The binder, a nanobody, covered a patch of helix, strand and loop on a conserved protein from Pyrobaculum aerophilum. This surface mixed isoleucines and aromatic side chains with positively charged arginines.

Target sequence: MRKYVILLGIGGVGKTTLVYRLAGIVNPPAPTKRPGIYRVFAKGEWYYILDVPGQYVNDIVDTVSRIIHIFFDRALLVYDLTRADTLYALYEIAEKLCLYHKCLSAAEIWVVGNKRDLAARLGVEHKPDLSKLNAQRYVKISAIYDPLERLMELLP

Starting nanobody sequence: DVQLVESGGGLVQPGGSLRLSCAASGFTIGSYSMGWFRQAPGKEREFIGAIDSSGLAFFYAVSVKGRFTISRDNSKNTLYLQMNSLRPEDTAVYYCAADRELDNILTGDGDYWGQGTLVTVSS

In silico complex, binder last:
Amino acid sequence: MRKYVILLGIGGVGKTTLVYRLAGIVNPPAPTKRPGIYRVFAKGEWYYILDVPGQYVNDIVDTVSRIIHIFFDRALLVYDLTRADTLYALYEIAEKLCLYHKCLSAAEIWVVGNKRDLAARLGVEHKPDLSKLNAQRYVKISAIYDPLERLMELLP
Amino acid sequence: DVQLVESGGGLVQPGGSLRLSCAASGFTIGSYSMGWFRQAPGKEREFIGAIDSSGLAFFYAVSVKGRFTISRDNSKNTLYLQMNSLRPEDTAVYYCAADRELDNILTGDGDYWGQGTLVTVSS
């Protein structure tokens, strides 16, 4: 059986690092403006991760609005624990999709607070309101430093 | 020289089943990602499902997940859509599409499109 994951987050949240760790990529391809599809084998199953590109909220909304009707087993909404603006960007993405298109949906929606290592050093951490994202779970990670098996827990 | 031809549409009662075919010529389907779309009168074209070029990744719209199944037969160079538990809201013209890049299929920007086959679900 195949499992499908959509990965969202504005620029600077460490989303690219997370994708490359999960996919085992050591020589990343040239950047594109199109969604990337990455195949991961974990827990005896194949996972397909749709990585939505975009620096800013409107880039993400534009791409997601065109694929909003696709079924996903999990949506991973990534922000930087140390930067409130990256969390508020997730709220804005969800709100704009609901207002102008179709609300984001997946079998489960998880919020991922990245840069746990930096948050610990700076003593700064922004916590999400899961209800604003219709999310079922919140997980804190370090995409750079957490062992791969911990990162693979993000996969359904 | 590239051509996609859908067939198998028709009139069916609610709860019924149909299998659509998309015969490809001018290219080998195993080198392409392919998808199904539908368009009801006065509506925008809607993504139904896709299969990547490897034949291993499948994507479905939420509205059809569990009722519709995509498959392909490389020996016949044909893509299929098995539609079960049909509902009146499934009434539409169904199109197949092909592109070398899966993401173009997922966003509805495929290079090649069929002319469509009409499916009517009505009592």
């Amino acid at each position: 059986m195949r499992k499908y994951v959509i990965l969202l987050g504005i620029g600077g949240v460490g989303k690219t690092t997370l994708v490359y760790r999960l996919a085992g990529i050591v020589n990343p391809p040239a950047p594109t403006k199109r969604p990337g599809i990455y195949r991961v084998f974990a827990k005896g199953e194949w996972y397909y991760i749709l990585d939505v590109p975009g620096q800013y909220v409107n880039d993400i909304v534009d791409t997601v609005s065109r694929i909003i009707h696709i079924f996903f087993d999990r949506a991973l909404l990534v922000y930087d624990l140390t930067r409130a603006d990256t969390l508020y960007a997730l709220y804005e993405i969800a709100e704009k999709l609901c207002l102008y298109h179709k609300c984001l949906s997946a079998a489960e929606i998880w919020v991922v607070g990245n840069k746990r290592d930096l948050a610990a050093r700076l003593g700064v951490e922004h916590k999400p309101d899961l209800s604003k994202l219709n999310a079922q779970r919140y997980v804190k990670i370090s995409a750079i430093y957490d062992p791969l098996e911990r990162l693979m827990e993000l996969l359904p | 020289d590239v051509q996609l031809v859908e067939s198998g549409g028709g009139l069916v009662q609610p709860g019924g089943s149909l299998r659509l075919s998309c015969a490809a010529s001018g290219f080998t389907i195993g080198s392409y990602s392919m998808g199904w779309f539908r368009q009801a009168p006065g509506k925008e074209r809607e993504f139904i499902g896709a299969i990547d070029s490897s034949g291993l990744a499948f994507f479905y719209a939420v509205s059809v997940k569990g009722r519709f199944t995509i498959s392909r037969d490389n020996s016949k160079n044909t893509l299929y859509l098995q539609m079960n538990s049909l509902r009146p809201e499934d009434t539409a013209v169904y199109y197949c599409a092909a592109d070398r890049e899966l993401d173009n299929i997922l966003t509805g920007d495929g290079d090649y499109w069929g002319q469509g086959t009409l499916v009517t679900v009505s009592s």

All structures and effects described here came from computation rather than experiment. Residues are numbered sequentially along each chain, not by an antibody scheme.

In the starting model, CDR2 and the neighbouring framework lay against the target's Arg2, Tyr4, Tyr48 and the loop from His69 to Phe71. CDR3 reached the target's Arg34, Pro35, Ile37, Arg66 and Ile70. Each variant was made from, and compared with, the best design so far, called the working design.

## Variant 1: L106T

With L106T in CDR3, predicted binding suffered badly. The binder's Leu106 had rested against target Ile70, whereas the threonine variant could not be placed reliably on the target. Threonine is shorter and more polar, so it probably matched this hydrophobic spot poorly. Leucine stayed.

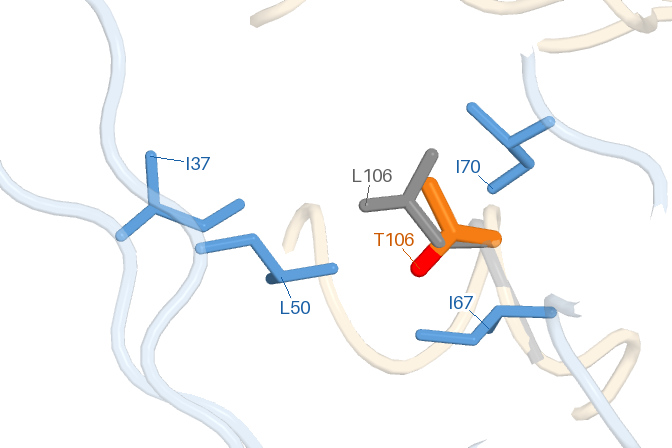
L106T laid onto the earlier design's pose, with the old side chain in gray, the new one in orange, and target Ile37, Leu50, Ile67 and Ile70 in blue. Only one of the repeated predictions is pictured each time, with dashes for its possible hydrogen bonds; the description keeps to bonds found in a majority of the models.

## Variant 2: F59W

The effect of F59W on modelled binding was negative. The binder's Phe59, in CDR2, had packed against target Tyr4 and Ile70, and with tryptophan no dependable complex emerged. The larger double ring may not have fitted the space between them, and the replacement was dropped.

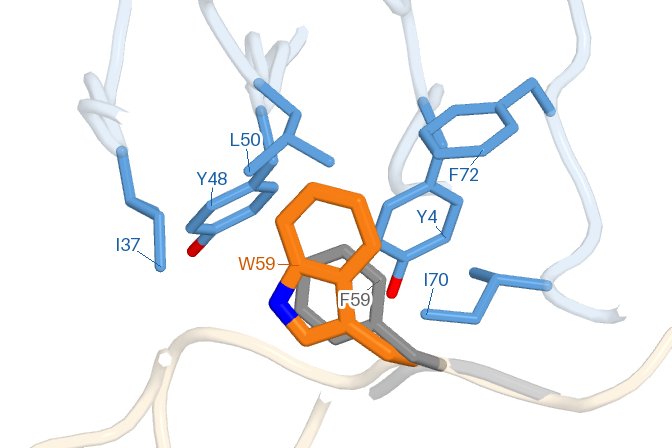
F59W among target Tyr4, Ile37, Tyr48, Leu50, Ile70 and Phe72.

## Variant 3: L106Y

Where L106Y was made, predicted affinity fell steeply. Leucine's contact with target Ile70 gave way to an uncertain binding arrangement. With both a smaller and a larger hydroxyl-bearing residue faring badly, the site appeared to prefer leucine's size and purely nonpolar character. The working design was unchanged.

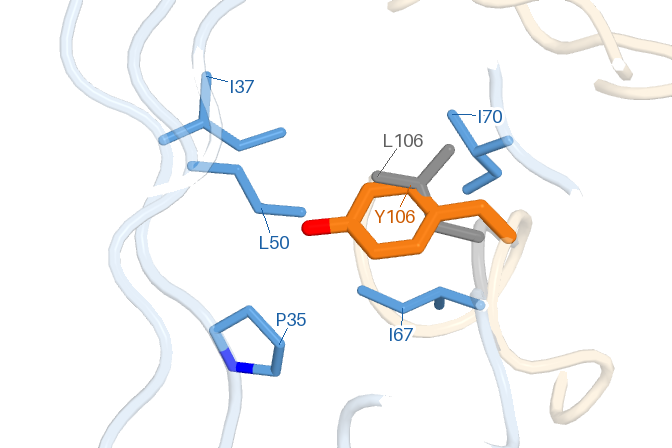
L106Y beside target Pro35, Ile37, Leu50, Ile67 and Ile70.

## Variant 4: A57W

For A57W in CDR2, computed binding went down. The methyl group of the binder's Ala57 had touched target Tyr48, but the variant had no well-defined position on the target. A broad, rigid indole was perhaps more than the site could accommodate, and it was not kept.

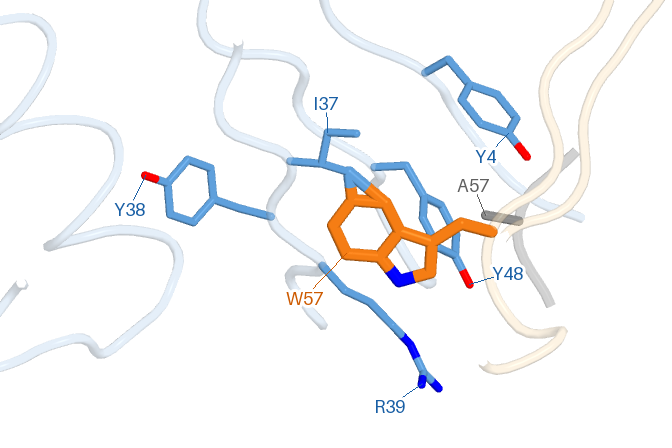
A57W with target Tyr4, Ile37, Tyr38, Arg39 and Tyr48.

## Variant 5: F59Y

F59Y registered a large drop in predicted affinity. Phenylalanine had nestled against target Tyr4 and Ile70, while tyrosine left the complex unresolved. The two differ only by a hydroxyl, which suggests a cost for burying a polar group without a hydrogen-bond partner. The binder retained Phe59.

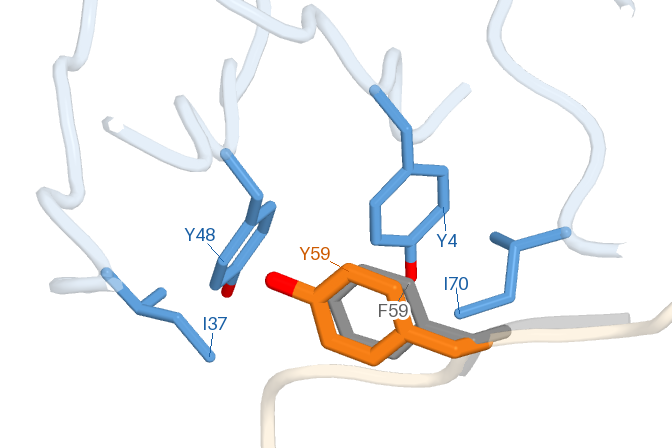
F59Y next to target Tyr4, Ile37, Tyr48 and Ile70.

## Variant 6: D109P

With D109P in CDR3, modelled binding suffered. The binder's Asp109 had formed a salt bridge with target Arg66, and the proline variant gave no trustworthy arrangement. Proline both removes the negative charge and restricts the backbone, so either could have been responsible. Aspartate remained.

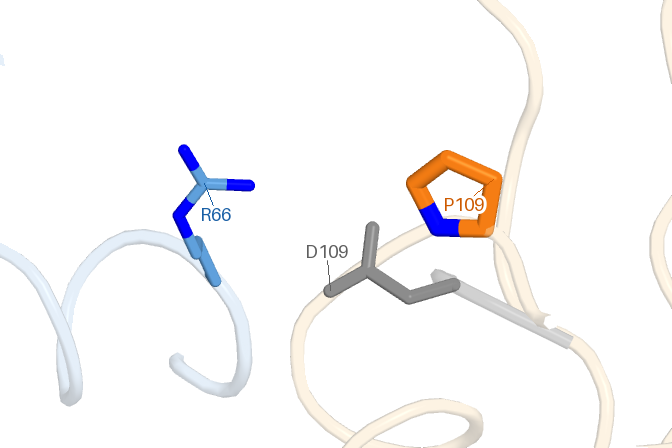
D109P and target Arg66.

## Variant 7: E101R

The effect of E101R on predicted binding was positive. The binder's Glu101, in CDR3, had lain against target Arg34 without forming a salt bridge. Arginine kept that contact, although it brought two positive charges close together. Nearby, the binder's Asn104 gained a hydrogen bond to target Arg34, while its Asp103 stopped packing against that residue.

Charge alone would have argued against this replacement. The new hydrogen bond suggests that an adjustment of the loop outweighed the repulsion. E101R entered the working design.

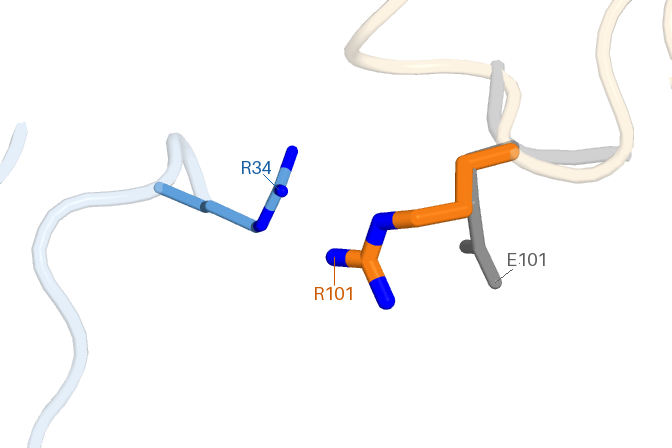
E101R alongside target Arg34.

## Variant 8: L56K

Where L56K was made in CDR2, computed affinity was roughly preserved. In the working design, Leu56 made backbone hydrogen bonds to target Arg2 and Tyr48. Lysine kept both and put its charge near target Arg39. Backbone bonds depend little on the side chain, which may explain the tolerance. With no clear gain, leucine stayed.

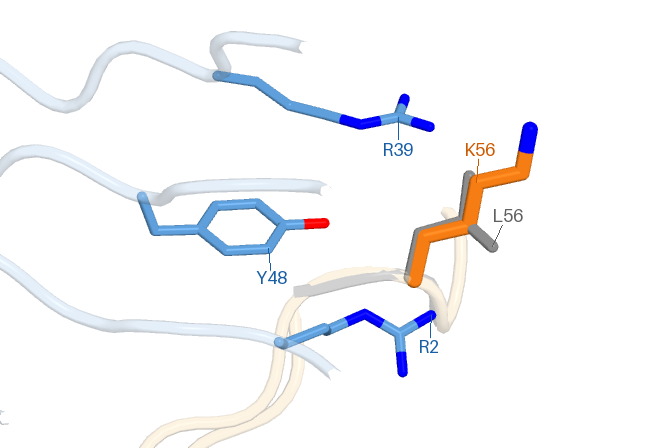
L56K near target Arg2, Arg39 and Tyr48.

## Variant 9: R101I

For R101I, predicted binding went down sharply. The binder's Arg101 had leaned on target Arg34, and with isoleucine the model found no convincing fit. Removing the like-charge pairing was evidently not enough to help, and a short, branched side chain may have lacked the necessary reach. Arginine was retained.

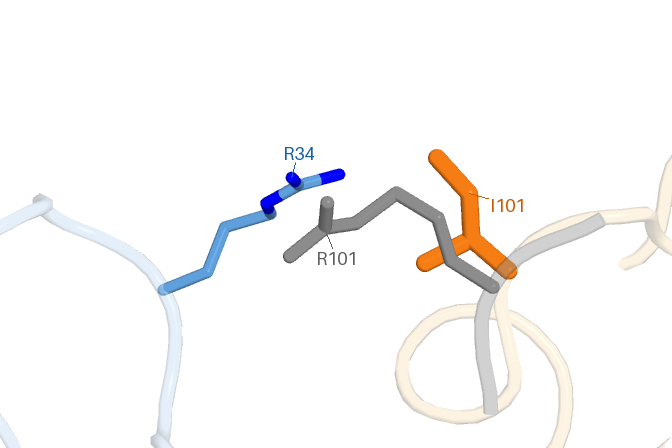
R101I with target Arg34.

## Variant 10: T107L

T107L in CDR3 registered a rise in predicted affinity. The binder's Thr107 had packed against target Arg66, and leucine held that contact while also reaching target Pro35. Elsewhere, the binder's Phe59 gained packing against target Tyr48, and its Asp103 again lay against target Arg34. The longer nonpolar side chain plausibly bridged the target's helix and the adjacent loop. T107L joined E101R in the working design.

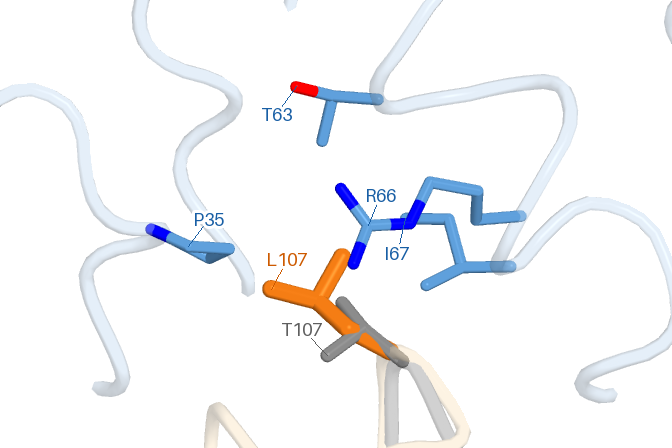
T107L among target Pro35, Thr63, Arg66 and Ile67.

## Variant 11: R101F

With R101F, modelled binding weakened. Whereas arginine had packed against target Arg34, phenylalanine made no lasting contact with the target. Aromatic rings can stack on arginine, but this one apparently could not adopt a suitable position. The replacement was set aside.

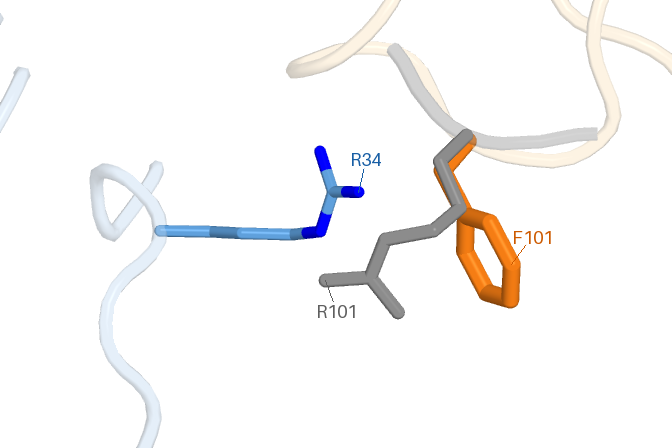
R101F and target Arg34.

## Variant 12: R101Q

The effect of R101Q on computed binding was negative. Glutamine only grazed target Arg34, where arginine had packed, and the binder's Phe59 lost its contact with target Tyr48. Being polar and flexible seemed insufficient without arginine's length and flat end group. The working design kept Arg101.

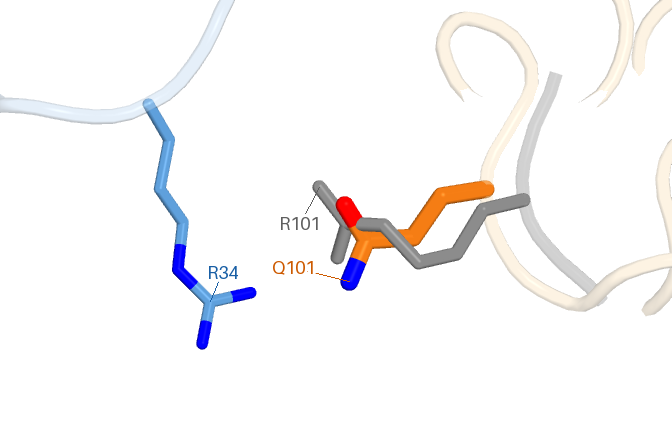
R101Q shown with target Arg34.

## Variant 13: A57I

Where A57I was made, predicted affinity climbed steeply. Alanine had touched target Tyr48, and isoleucine packed against target Arg39 instead. The binder's framework Lys65 gained contact with target Tyr4. In exchange, the binder lost the backbone hydrogen bond from Leu56 to target Arg2 and the packing of Asp103 against target Arg34.

Arginine has a hydrocarbon stem that a nonpolar neighbour can cover, and isoleucine may have offered the reach to do so without tryptophan's bulk. Still, this trade of contacts does not fully explain so large a gain. A57I was carried forward with E101R and T107L.

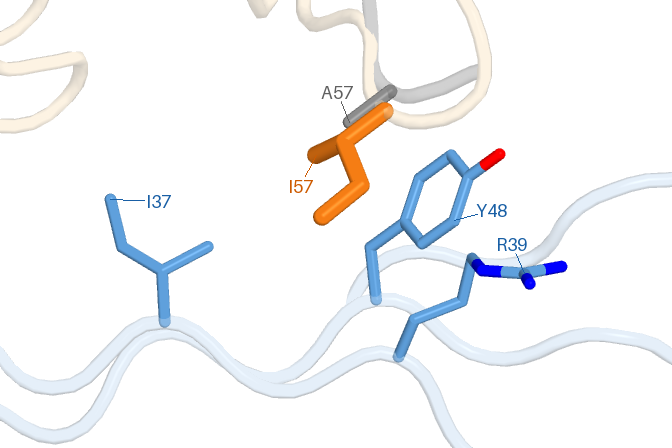
A57I beside target Ile37, Arg39 and Tyr48.

## Variant 14: F59P

For F59P, modelled binding went down a long way. By now the binder's Phe59 touched target Tyr4, Ile37, Tyr48 and Ile70, and with proline no reliable placement remained. Losing the ring probably hollowed out this cluster, and proline may also have distorted the backbone between two hydrogen-bonded neighbours. Phenylalanine stayed.

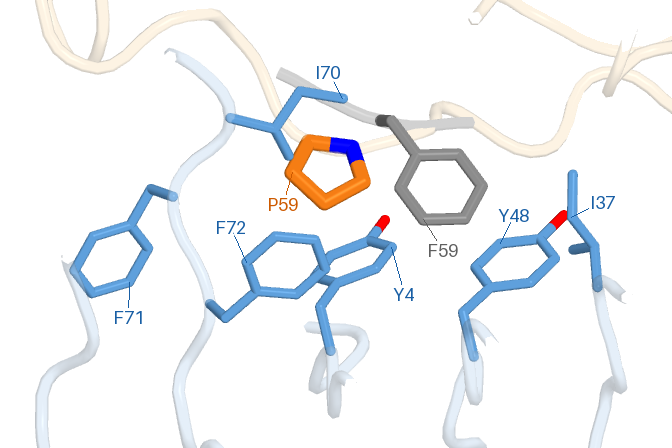
F59P among target Tyr4, Ile37, Tyr48, Ile70, Phe71 and Phe72.

## Variant 15: L107T

L107T, a return to the starting residue, registered a fall in predicted affinity. Threonine still met target Arg66 but no longer reached target Pro35, and a new contact between the binder's Ile57 and target Tyr48 did not compensate. This supported the inference that leucine's extra reach mattered, and Leu107 remained in the binder.

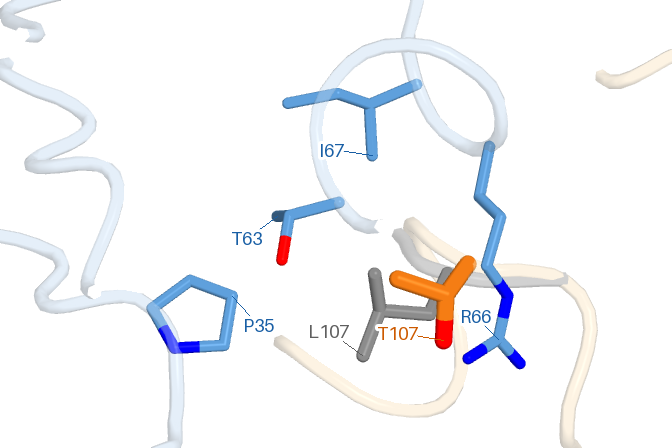
L107T with target Pro35, Thr63, Arg66 and Ile67.

## What the predictions favored

The best design overall carried A57I, E101R and T107L. Its interface was modelled with confidence, and it was predicted to bind far better than the starting nanobody.

Final sequence: DVQLVESGGGLVQPGGSLRLSCAASGFTIGSYSMGWFRQAPGKEREFIGAIDSSGLIFFYAVSVKGRFTISRDNSKNTLYLQMNSLRPEDTAVYYCAADRRLDNILLGDGDYWGQGTLVTVSS

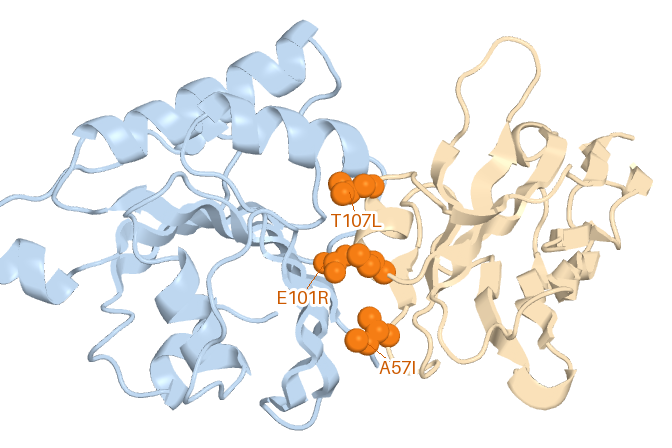
The whole final complex, with the target in pale blue, the binder in pale orange, and the side chains introduced by A57I, E101R and T107L as orange spheres.

The predictions favored a closely fitted hydrophobic core around target Ile37 and Ile70, with a plain phenyl ring at binder position 59 and leucine at 106. Beside that core, they favored medium-sized aliphatic side chains: isoleucine at 57 against target Arg39, and leucine at 107 spanning target Pro35 and Arg66.

Among the charged contacts, they favored the binder's Asp109 opposite target Arg66 and, despite the like charge, its Arg101 against target Arg34, which the binder's Asp103 and Asn104 also engaged. Backbone hydrogen bonds from binder positions 56, 58, 60 and 62 supported the interface. Of these, only 56 was varied, and it tolerated lysine.

The replacements to avoid, according to the models, were tyrosine, tryptophan or proline at binder position 59, threonine or tyrosine at 106, tryptophan at 57, threonine at 107, proline at 109, and isoleucine, phenylalanine or glutamine in place of arginine at 101.